The binder covered a surface of hydroxymyristoyl-ACP dehydratase from Acetobacteraceae made up of one helix, a neighbouring strand and the loops around them. It was a 78-residue minibinder that faced this surface with its first two helices and the loop between them. All structures and binding effects described here came from computation, not measurement.

Target sequence: MSDGPWTARFRVPADHPCLPGHFPGRPVVPGVVLLDHVMQAAQAAGLAGAGPGATARLPAAKFLRPVGPEEEVELTLRRTATGRLAFAGSVAGTPAFQGELA

Starting binder: SKSDETILYRYLRQIIILIQLIENAEVSDENKEFAKEEARFYIRKFRRVIDKFKDVDKELIEKIKKDIRELRRLLKRL

Each design was compared with the best one so far, called the reference. The first carried I17E, in helix 1, where the isoleucine lay against target V32, L35, D36 and M39. With this mutation in the binder, predicted affinity fell sharply. No reliable binding pose emerged, probably because a carboxylate was poorly suited to hydrophobic surroundings beside the target's acidic D36.

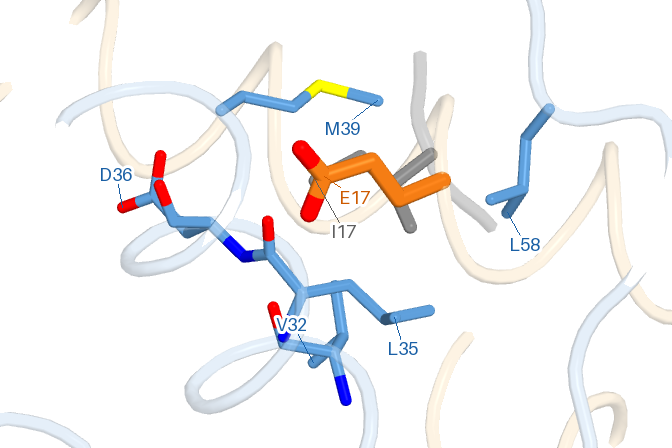
I17E laid onto the earlier design's pose, with the old side chain gray, the new one orange, and target V32, L35, D36 and M39 blue. The close-ups each come from a single predicted structure, whose polar contacts are dashed; the text goes by what most predictions agree on, which may be fewer bonds.

I17V+E26I+F41L changed the same isoleucine, along with loop residue E26, which grazed target P59 and A60, and helix 2 residue F41, which rested on target H22. The model suggested that the combination greatly hindered recognition of the target. The binder could not be placed with confidence. Valine may have underfilled the hydrophobic patch, but its effect could not be separated from the others.

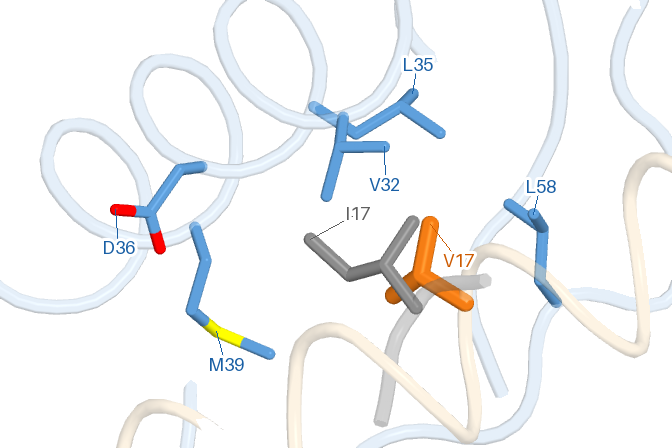
I17V with target V32, L35, D36 and M39.

I17H put an imidazole in place of the isoleucine that touched target V32, L35, D36 and M39. Benchmarked against the reference, it ranked far lower for predicted binding. Its pose was uncertain, suggesting that a flat, polar ring was a poor substitute for an aliphatic side chain.

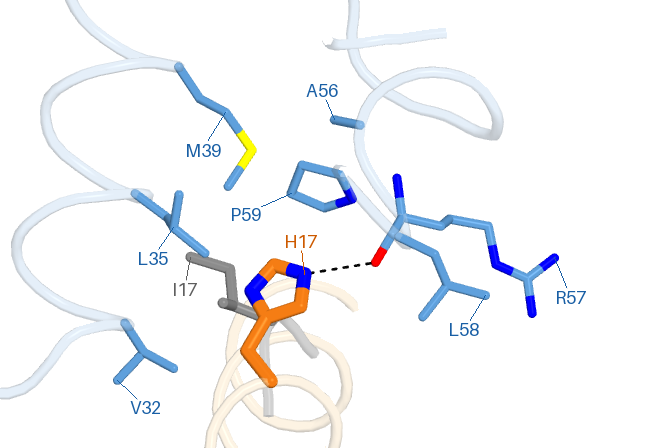
I17H with target V32, L35, M39 and L58.

I16R+Y42F altered a helix 1 residue touching target T55 and a helix 2 residue touching target V32. Incorporating the pair was expected to boost affinity, and this design became the reference. R16 still met target T55, while F42 had no consistent contact. Binder E38 traded its hydrogen bond to target H22 for one to the G31 backbone, and binder R13 and E26 gained contacts with target G53 and A60, respectively. The benefit may have come from this resettling, and neither mutation could be credited alone.

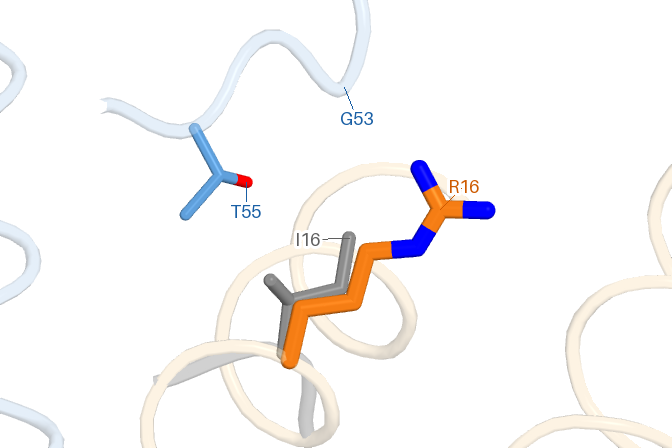
I16R with target G53 and T55.

A35F enlarged a helix 2 alanine that had no regular contact with the target. The prediction marked it as strongly affinity-reducing. The ring reached target G31, L35 and F63, but binder Q20 lost its hydrogen bond to the target's A56 backbone and its packing against R57 and L58. The added bulk seemingly disturbed the seating of helix 1.

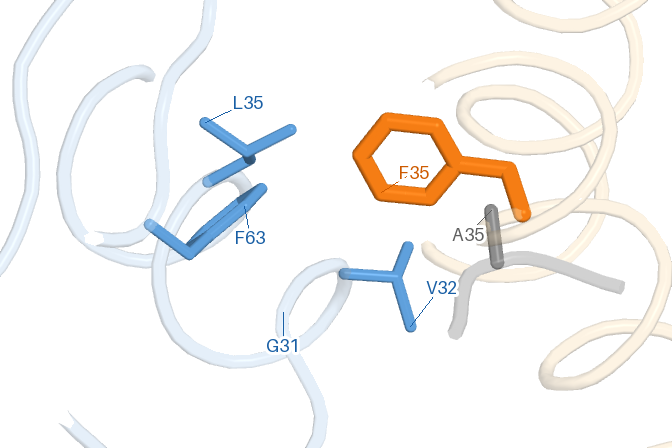
A35F with target G31, V32, L35 and F63.

In Y9W+R16E+V27I, the old helix 1 residues lay on the target's loop, Y9 on P52 and G53 and R16 on T55, while the binder's loop residue V27 skimmed target A61. Once these mutations were in, computed affinity dropped steeply. All three positions kept their partners, although binder R13 lost touch with target G53. The contacts did little to explain so large a loss.

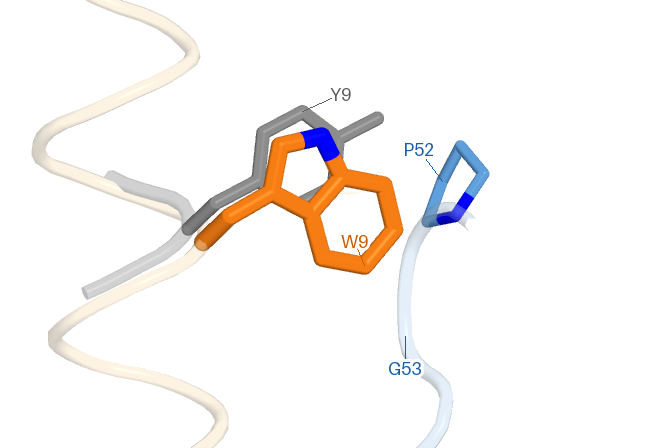
Y9W with target P52 and G53.

Q14N+E26K+N31D spanned both helices and the loop. Binder Q14 had touched target V32 and hydrogen-bonded to D36, E26 had rested on target A60, and N31 on target F63. Modelling indicated enhanced recognition, and all three mutations were carried forward. N14 kept only target V32, but K26 formed backbone-to-backbone hydrogen bonds with target P59 and A61, and D31 bonded to the target's F63 backbone. Binder N24 lost its bond to target P59. Better pairing along the target strand plausibly outweighed the losses, though no mutation was tested alone.

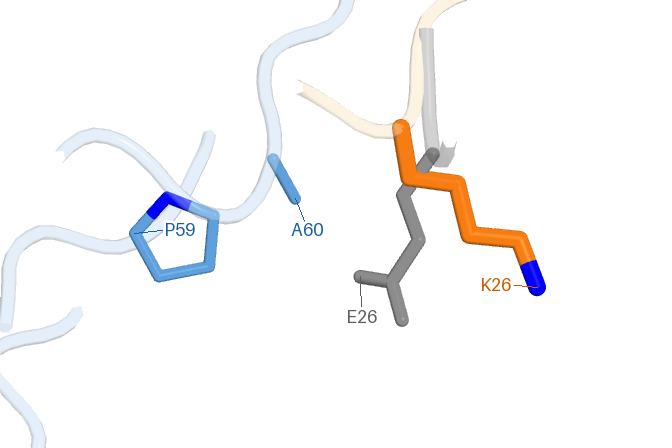
E26K with target P59 and A60.

A25W+E38L replaced a loop alanine lying against target L58 and a helix 2 glutamate that touched target P30 and hydrogen-bonded to the backbone of G31 and V32. Set against the reference, the design ranked much lower for modelled binding. It found no dependable pose. Leucine could not make the glutamate's hydrogen bonds, and tryptophan may also have crowded the loop.

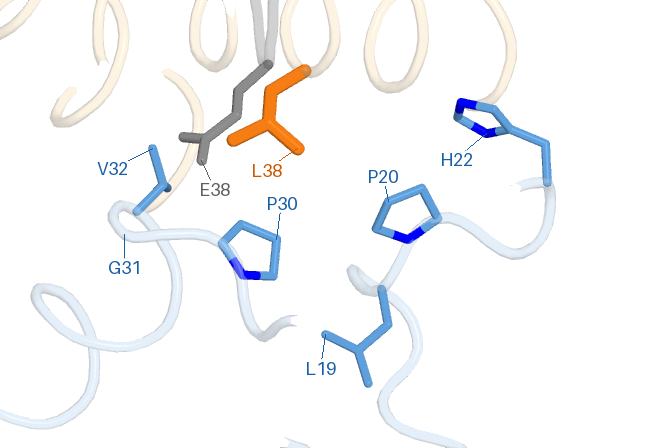
E38L with target H22, P30, G31 and V32.

A35F was then made in the current reference, where the alanine still lacked a steady partner. Adding it was predicted to reduce affinity. This time the ring met only target F63, while binder R16, Q20 and K26 lost their packing against target T55, L58 and A60, respectively. In both backgrounds, the large side chain appeared to gain contact at the expense of the existing fit.

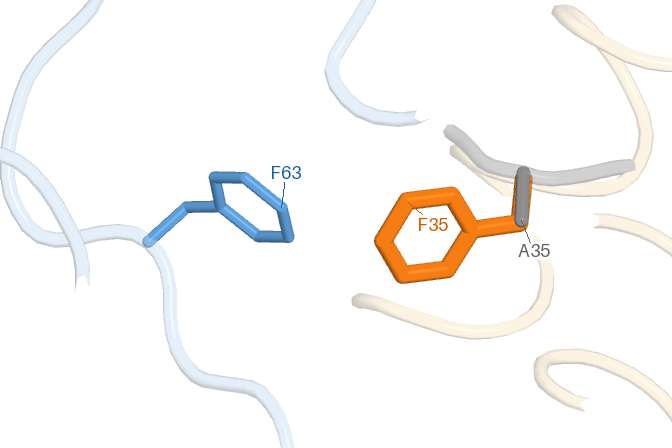
A35F with target F63.

Q20E changed a helix 1 glutamine that hydrogen-bonded to the backbone of target A56 and L58 and lay against R57 and L58. Its computed effect was affinity-reducing. E20 held on to target L58 but no longer engaged A56 or R57, and binder R13 lost a hydrogen bond to target P52. The likely cause was that an amide can both donate and accept hydrogen bonds, whereas a carboxylate only accepts.

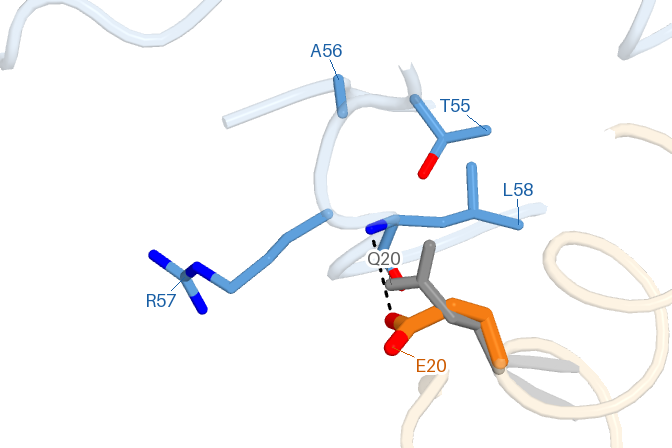
Q20E with target A56, R57 and L58.

R13E+E38A affected both helices. R13 had formed a salt bridge with target D36, touched G53 and bonded to the P52 backbone, while E38 had bonded to target G31 and V32. With both mutations in place, predicted affinity fell a long way. No trustworthy pose remained. The charge reversal probably repelled target D36, and alanine offered no side-chain hydrogen bonds, so either could have been responsible.

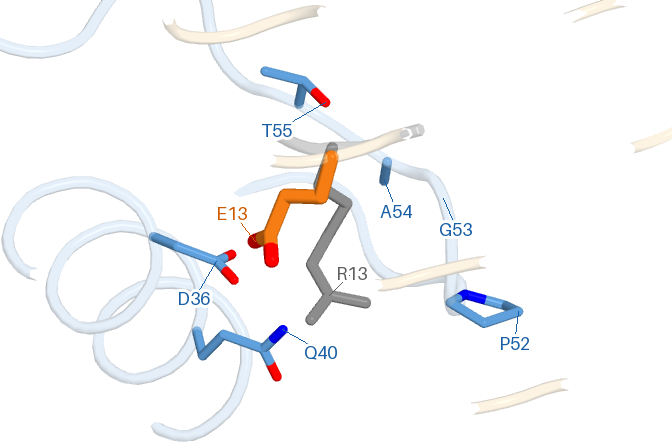
R13E laid onto the earlier design's pose, with target D36, P52 and G53.

R10Q+R13K+E38D revisited those two positions and also changed R10 in helix 1, which only brushed target P17 and D36. The model pointed to severely hindered recognition. Q10 had no lasting contact. K13 kept the salt bridge and touched target T55 but missed P52 and G53, while D38 bonded to target H22 and G31 but not V32. Binder K26 also lost its bond to target A61. Preserving charge at positions 13 and 38 was apparently not enough, although R10Q may have contributed.

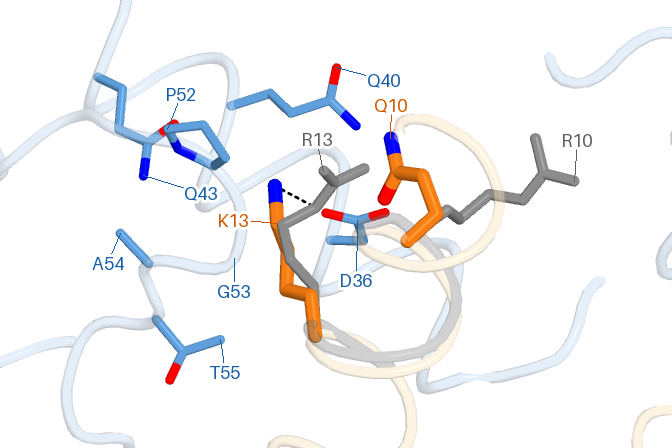
R13K and R10Q with target D36, P52, G53 and T55.

L12F+V27I+F41K changed L12 in helix 1, which grazed target G53, loop residue V27, which touched target A61, and F41, which now rested on target P20. Compared with the reference, it ranked far lower for predicted binding. F12 had no steady partner, I27 kept target A61, and K41 scarcely reached target P20, G21 and H22. Binder R10 gained a salt bridge to target D36, but R13 let go of target P52 and G53. Losing the aromatic packing at position 41 was one possible cause.

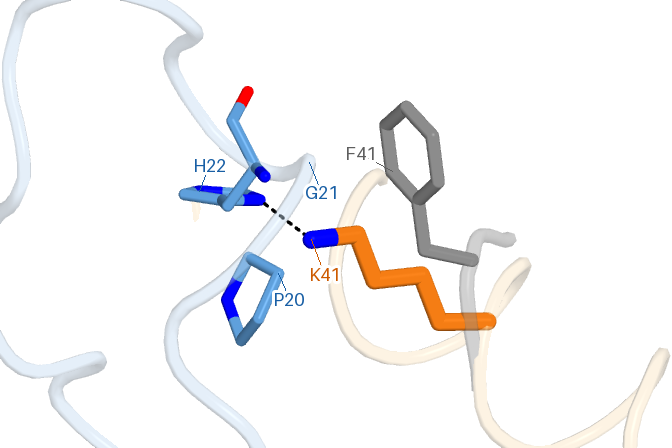
F41K with target P20, G21 and H22.

L21W+E38T replaced a helix 1 leucine seated against target L35 and L58, together with the glutamate bonded to target G31 and V32. Incorporating them was expected to cut affinity heavily. The complex could not be modelled with confidence. Tryptophan may have been too large for the leucine's space, or threonine too short to reach the target backbone.

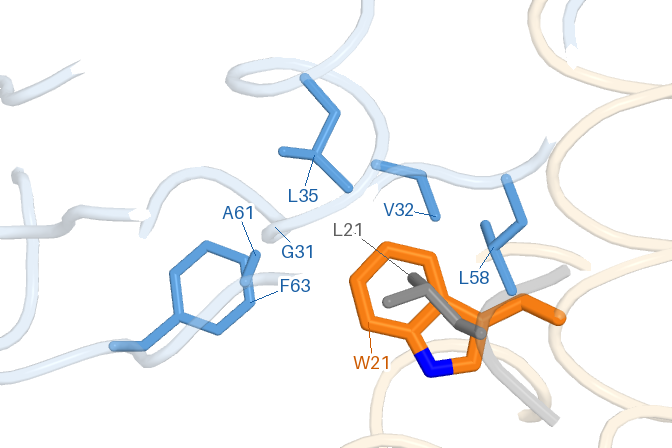
L21W with target L35, L58, A61 and F63.

Y9K exchanged the tyrosine lying over target P52 and G53 for a flexible, charged side chain. The prediction classed it as affinity-reducing. K9 made no consistent contact, and binder R13 also lost its hold on those two target residues. The ring probably helped keep that target loop against helix 1.

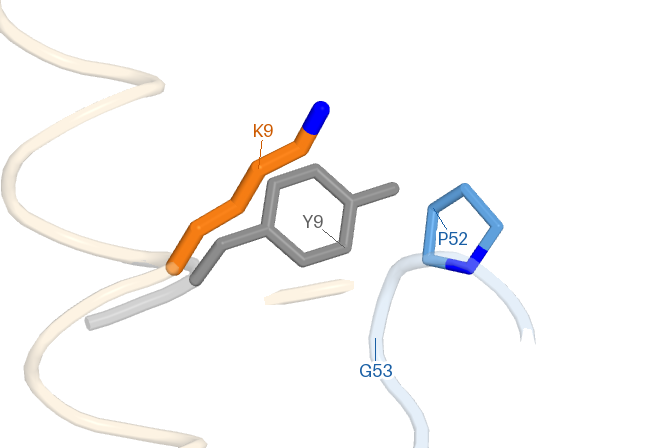
Y9K with target P52 and G53.

R10F replaced the helix 1 arginine that lightly touched target P17 and D36. When it went into the binder, predicted affinity rose, and the mutation was kept. F10 settled against target H16, C18 and V33. Binder R13 and N14 gained packing against target T55 and D36, respectively, and N24 regained its bond to target P59, while R16 left target T55 and K26 lost its bond to target A61. The ring likely covered a largely nonpolar patch that arginine had left unused.

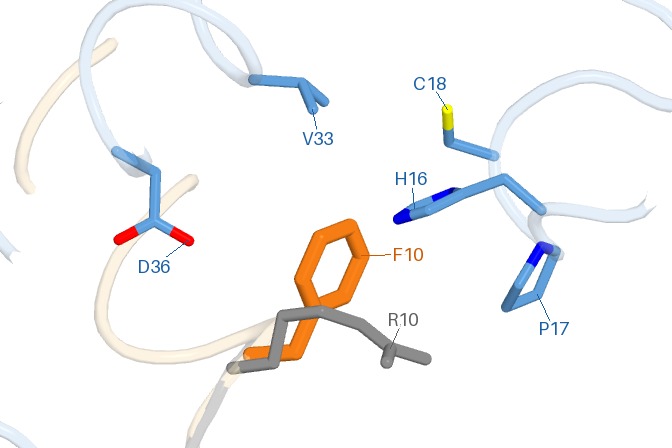
R10F with target H16, P17, C18, V33 and D36.

That design, carrying R10F+Q14N+I16R+E26K+N31D+Y42F, was the best overall. It ranked far above the start for predicted binding, and its interface was modelled with confidence.

Final binder: SKSDETILYFYLRNIRILIQLIENAKVSDEDKEFAKEEARFFIRKFRRVIDKFKDVDKELIEKIKKDIRELRRLLKRL

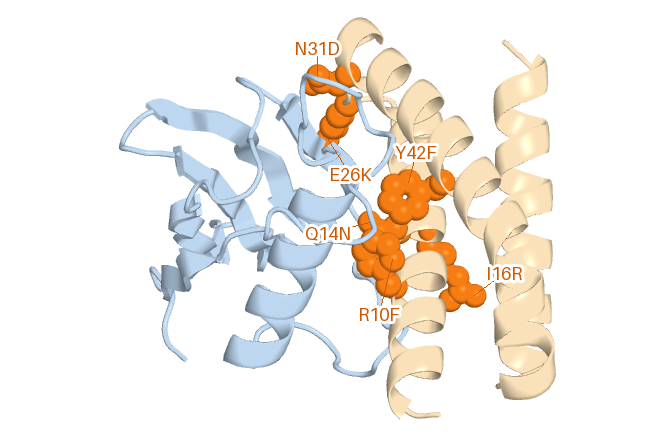
The final complex, with the target pale blue, the binder pale orange and the side chains that differ from the start as orange spheres.

The predictions favored a binder with an aliphatic centre on helix 1, where I17, L18 and L21 together covered target V32, L35, M39 and L58. Aromatic rings suited the edges: Y9 on target P52 and G53, F10 on target H16, C18 and V33, and, on less direct evidence, F41 on target C18 and H22 and F42 on target P30 and V32. The preferred polar residues were R13 for target D36 and the P52 backbone, Q20 for the backbone of target A56 and L58, and E38 for that of target G31 and V32, although R13 and E38 were only changed in combinations. Binder N24 and D31 added further bonds to the target backbone, whereas K26 ended near the like-charged target R84 and was of uncertain value. The predictions disfavored charged or polar residues at binder position 17, lysine at 9, glutamate at 20 and phenylalanine at 35, as well as every combination that replaced R13, L21, E38 or F41.